Sequence variants of a minibinder against a Streptomyces polyketide cyclase

Target, a polyketide cyclase from Streptomyces: MLAGYTGWTNTHPVRLEASIEIEASPDEVWQVLTDLPAYPRWNPFITSTKVTSDGGRLEVGATLRNVMHDRTGDTVFEPELLTVEPGRELRWIGKMGPGWIADGEHRFVIEETGDHRVRLTQSESFTGVAVPFFASQLRSGTLPQFRAMNEALARRVAQTRSG

Starting binder, 84 residues: MKTEDEREEIREEAEEILAVAFLALRVMIPEHKRLAKKAKRLLEKYGPYNKEYQKYSRKADTAANQIRKFSIKFPEHIEEILAR

The binder meets the target with two helices. Helix 1 lays nonpolar side chains against target Y5, M96, P98, W100, I101, V129 and F133. Helix 2 makes largely polar contacts along the target stretch from T72 to E78, then reaches the aromatic pair F133 and F134 on a target helix.

All structures and effects here are computed, not measured, and each outcome rests on how a predictive model rates the interface. Each variant is made from, and compared with, the best design so far, called the incumbent.

1. Problem: What does E13->T, in binder helix 1, do to the complex? Solution: Predicted stability is about the same, and the starting design remains the incumbent. Neither glutamate nor threonine keeps a lasting contact with the target, which probably explains why the charge can go. Elsewhere, binder F70 gains a contact with target A130, to no evident benefit.

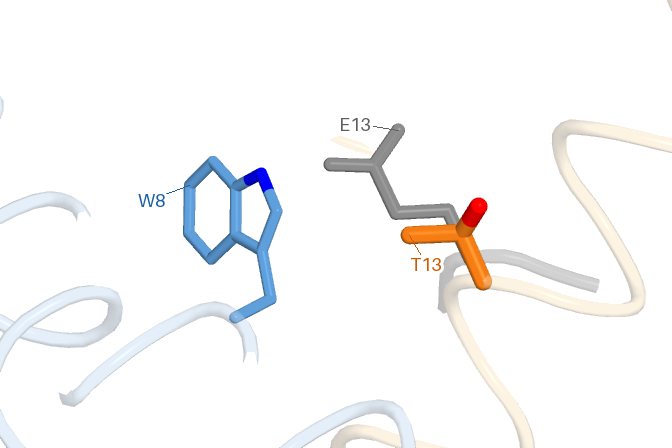
Binder mutation E13->T with target W8, showing the old side chain in gray, the new one in orange and the target in blue. Only one of the repeated predictions is pictured each time, with dashes for its possible hydrogen bonds; some don't hold up in repeat predictions, and the text doesn't count them.

2. Problem: How does R58->K, which exchanges one positive side chain for another in binder helix 2, fare? Solution: It is predicted to destabilize the complex greatly, so R58 stays. The arginine rests against target T52 and R65, whereas the lysine variant cannot be placed on the target with confidence. Keeping the charge is evidently not enough in this design, but there are no reliable new contacts to show why.

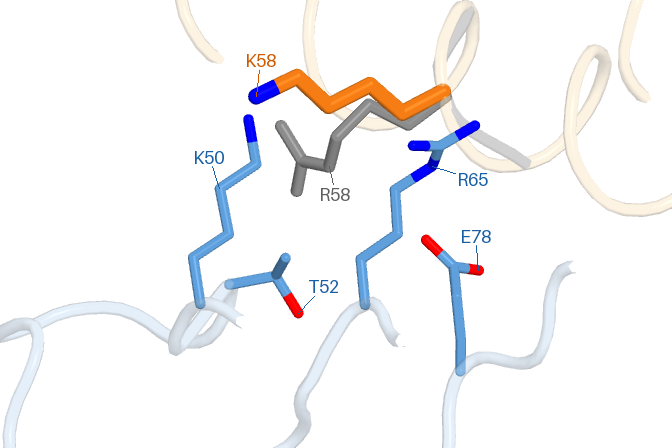
Binder mutation R58->K with target K50, T52, R65 and E78.

3. Problem: What follows from T62->Y in binder helix 2? Solution: A large destabilization is predicted, and the mutation is dropped. Binder T62 fits against target V76 and E78 and hydrogen-bonds to E78. The tyrosine variant has no dependable binding geometry. A likely reason is that the bulky ring cannot fit where the helix runs close to the target strand, and that its hydroxyl lies too far out to replace threonine's.

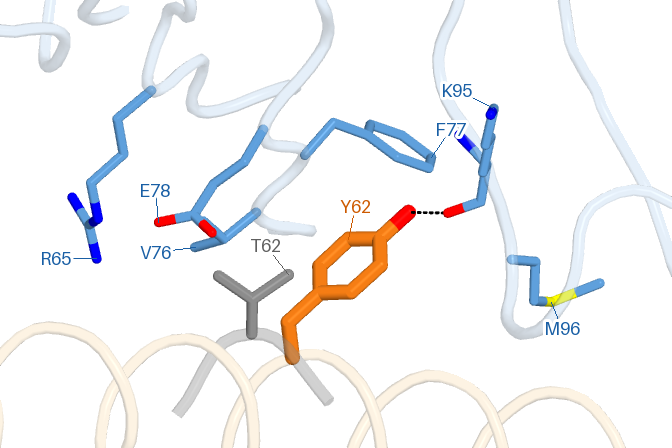
Binder mutation T62->Y among target R65, V76, F77, E78, K95 and M96.

4. Problem: What is the effect of K59->D, a charge reversal in binder helix 2? Solution: The reversal is predicted to destabilize the complex severely, leaving the incumbent in place. Binder K59 forms a salt bridge with target E78. Aspartate would remove that attraction and bring a negative charge near the glutamate, a plausible reason why the variant finds no convincing position on the target.

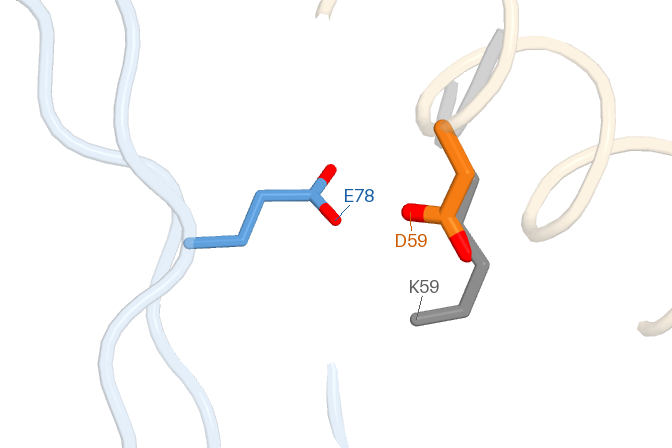
Binder mutation K59->D with target E78, the variant laid onto the incumbent's pose.

5. Problem: How does the complex respond to I17->A in binder helix 1? Solution: This mutation is predicted to stabilize it greatly, and the variant becomes the incumbent. Isoleucine presses against target F133, while alanine only grazes the ring. On helix 2, binder K73 gains a hydrogen bond to target Q137, and binder H77 loses one to the F133 backbone. The smaller side chain may let both helices settle better around F133, and alanine also favors a helix more than isoleucine does.

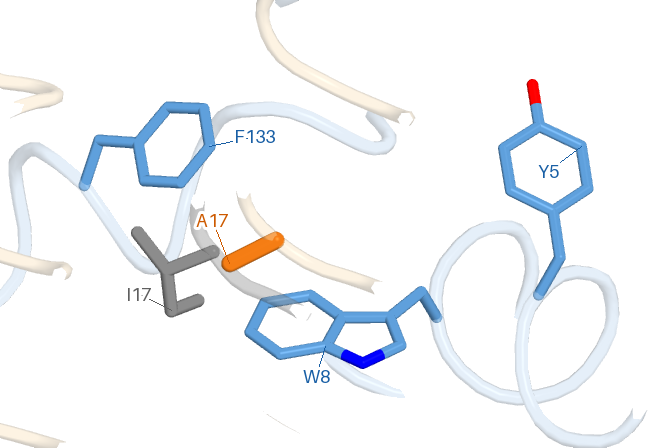
Binder mutation I17->A with target Y5, W8 and F133.

6. Problem: What does A17->G do at the same binder position? Solution: Glycine is predicted to destabilize the complex sharply, so A17 is kept. Both residues make only marginal contact with target F133, but with glycine the binder shifts. Its K73 loses the hydrogen bond to target Q137, and its H77 leaves target P132. Glycine's flexibility may loosen the helix, which suggests that this position suits a residue that is both small and helix-forming.

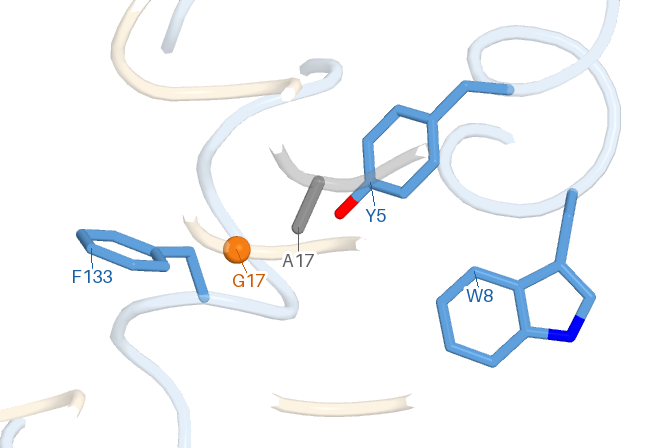
Binder mutation A17->G with target Y5, W8 and F133.

7. Problem: What comes of I78->V, near the end of binder helix 2? Solution: The prediction is a large destabilization, and the incumbent stands. Binder I78 has no persistent contact with the target, yet the placement of the valine variant is uncertain. The contacts do not explain this result, though the lost carbon might matter to packing within the binder.

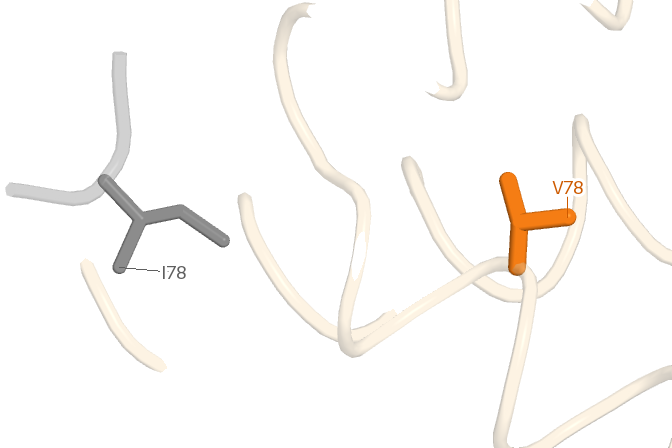
Binder mutation I78->V, the variant laid onto the incumbent's pose, with no target residue close enough to draw.

8. Problem: How does N65->S, in binder helix 2, compare with the incumbent? Solution: It is predicted to stabilize the complex, making I17->A + N65->S the new incumbent. Asparagine hydrogen-bonds to the backbone of target D74 and V76 and touches T75, while serine keeps only the contacts with V76. Binder R68 now bonds to the backbone of target T72 and D74, and binder K69 trades its bond to the T72 backbone for a salt bridge with target D70. The shorter side chain seems to give its neighbors better access to the target loop.

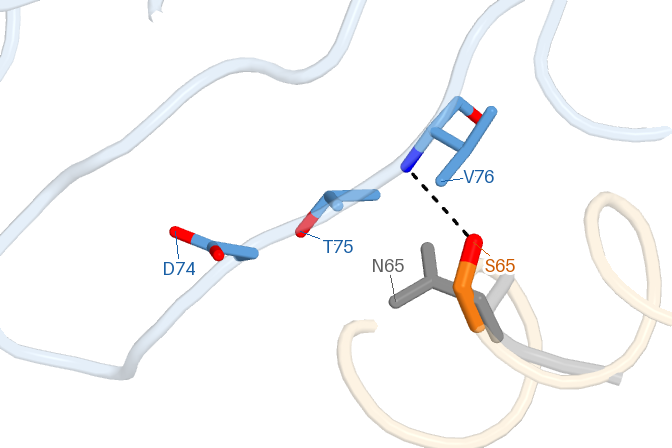
Binder mutation N65->S beside target D74, T75 and V76.

9. Problem: What happens with K73->V, farther along binder helix 2? Solution: Valine is predicted to stabilize the complex and is carried forward with A17 and S65. In the preceding design, lysine lies against target F134 and Q137, with its positive charge close to target R71. Valine keeps the F134 and Q137 contacts and adds F133, so relief of repulsion and a better nonpolar fit may both contribute. Elsewhere, binder A17 closes on target F133 and binder S65 and R68 engage target T75, while binder F70 parts from target M96.

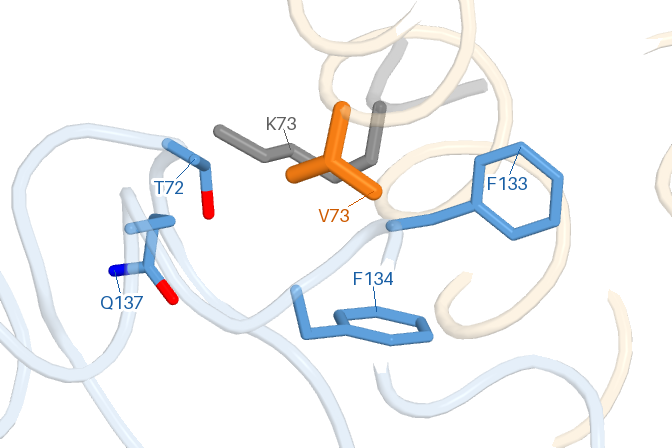
Binder mutation K73->V with target T72, F133, F134 and Q137.

10. Problem: What is the result of A21->G in binder helix 1? Solution: No appreciable change in stability is predicted, and A21 stays. Alanine sits against target F133, which glycine scarcely reaches, and binder R68 loses its hydrogen bonds to target T75 and the D74 backbone. The contacts do not show why these losses cost so little.

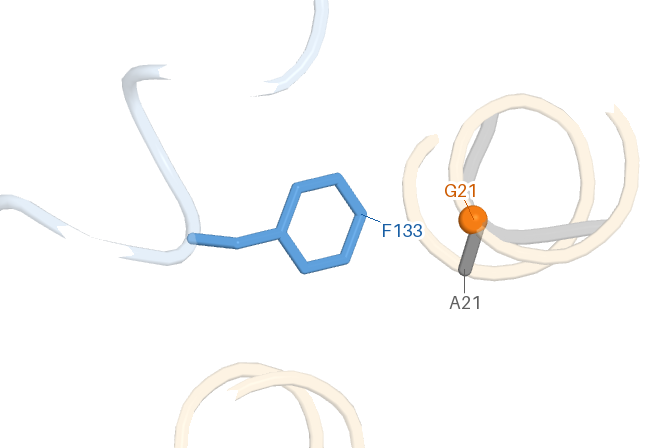
Binder mutation A21->G with target F133.

11. Problem: How does L23->K, which adds a charge to binder helix 1, turn out? Solution: The complex is predicted to be about as stable as before, so the incumbent is retained. Both side chains lean on target W100, although binder E16 loses its hydrogen bond to the backbone of target Y5. The hydrocarbon part of lysine can probably stand in for leucine against the indole ring.

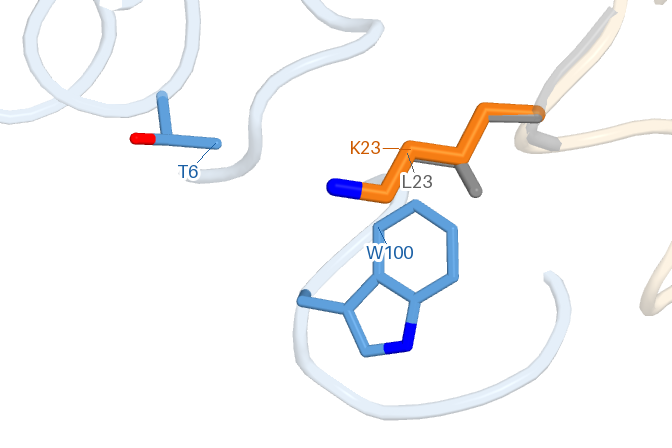
Binder mutation L23->K with target T6 and W100.

12. Problem: What does the charge reversal R68->E do in binder helix 2? Solution: It is predicted to destabilize the complex greatly and is not kept. Binder R68 hydrogen-bonds to target T75 and to the backbone of T72 and D74, whereas the glutamate variant yields no trustworthy arrangement. Glutamate cannot donate hydrogen bonds to backbone carbonyls, and it may also be repelled by target D70 and D74.

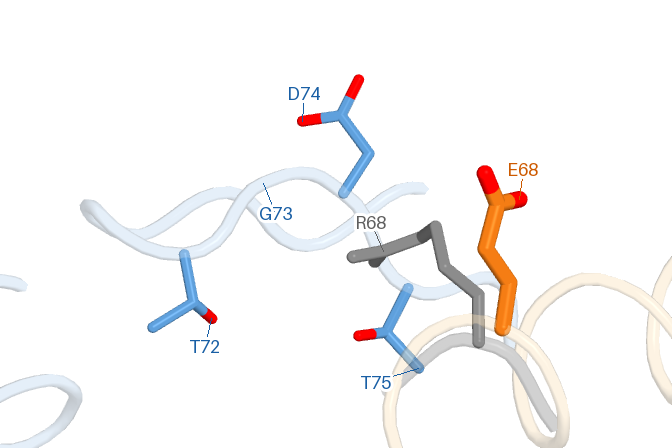
Binder mutation R68->E with target T72, G73, D74 and T75.

13. Problem: What is the effect of R58->Q in binder helix 2? Solution: Predicted stability is essentially unchanged, and the incumbent keeps R58. In this design the arginine lies near the like charge of target R65, while neutral glutamine rests against that residue. Position 58 therefore does not seem to need a positive charge here. Lysine's poor showing might reflect its more concentrated charge near R65, but it is tested in a different background, which limits the comparison.

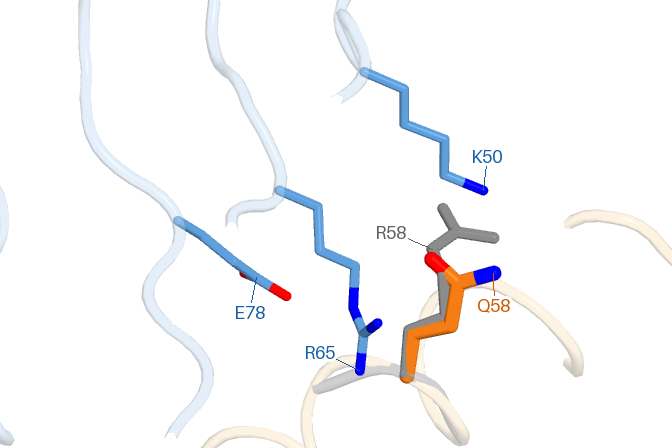
Binder mutation R58->Q with target K50, R65 and E78.

14. Problem: How does E13->Q, in binder helix 1, affect the complex? Solution: The mutation is predicted to be neutral and is not carried forward. Glutamate and glutamine each just brush target Y5. Together with the threonine variant, this suggests a peripheral position where charge matters little.

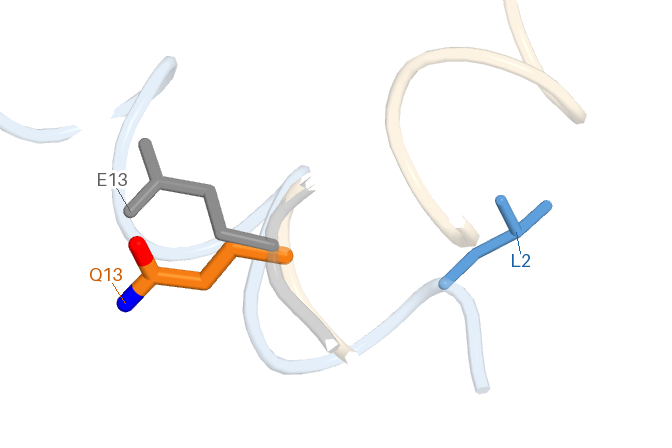
Binder mutation E13->Q with target L2.

15. Problem: What follows from Q66->N, which shortens an amide side chain in binder helix 2? Solution: Asparagine is predicted to destabilize the complex, so Q66 stays. Glutamine hydrogen-bonds to the backbone of target V76, K95 and G97 and nestles against F77 and M96. Asparagine keeps only the M96 contact, presumably because its amide falls short of those backbone groups. The salt bridge with target E78 also passes from binder K59 to R58, which leaves target R65 and touches T52, and binder A24 loses contact with target I101.

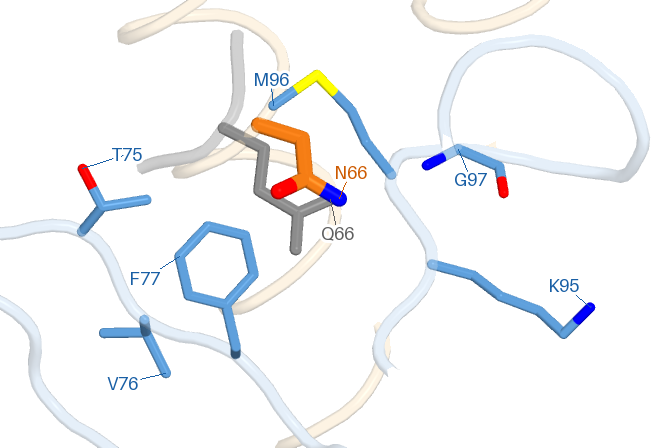
Binder mutation Q66->N among target T75, V76, F77, K95, M96 and G97.

The best design overall carries I17->A + N65->S + K73V's valine at position 73, and is predicted to form a far more stable complex than the starting binder, with a confidently modelled interface.

Final binder: MKTEDEREEIREEAEEALAVAFLALRVMIPEHKRLAKKAKRLLEKYGPYNKEYQKYSRKADTAASQIRKFSIVFPEHIEEILAR

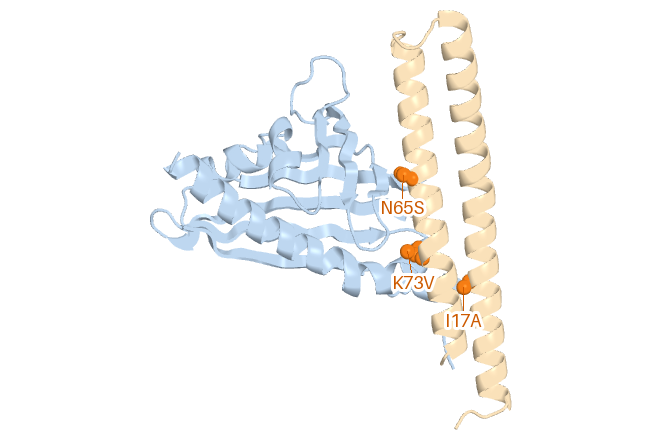
The whole final complex, with the target in pale blue, the binder in pale orange and the side chains that differ from the start as orange spheres.

What does this target want from a binder? Around target F133 and F134, the predictions favor a nonpolar surface, with alanine at binder position 17 and valine at 73. Binder V20, F70 and F74 complete that patch, and binder A24, V27 and M28 cover the target region from M96 to I101, though none of these is varied here.

Along the target stretch from D70 to E78, the predictions favor polar side chains of suitable length. On the binder, these are lysine at 59 and a compact threonine at 62 facing target E78, a small serine at 65, glutamine at 66 to reach the target backbone, and arginine at 68 to donate hydrogen bonds.

The predictions disfavor acidic residues at binder positions 59 and 68, a bulky ring at 62, a shorter amide at 66, and either isoleucine or glycine at 17. They also disfavor lysine at 58 and valine at 78, conservative as those mutations look. They tolerate threonine or glutamine at 13, glycine at 21, lysine at 23 and glutamine at 58.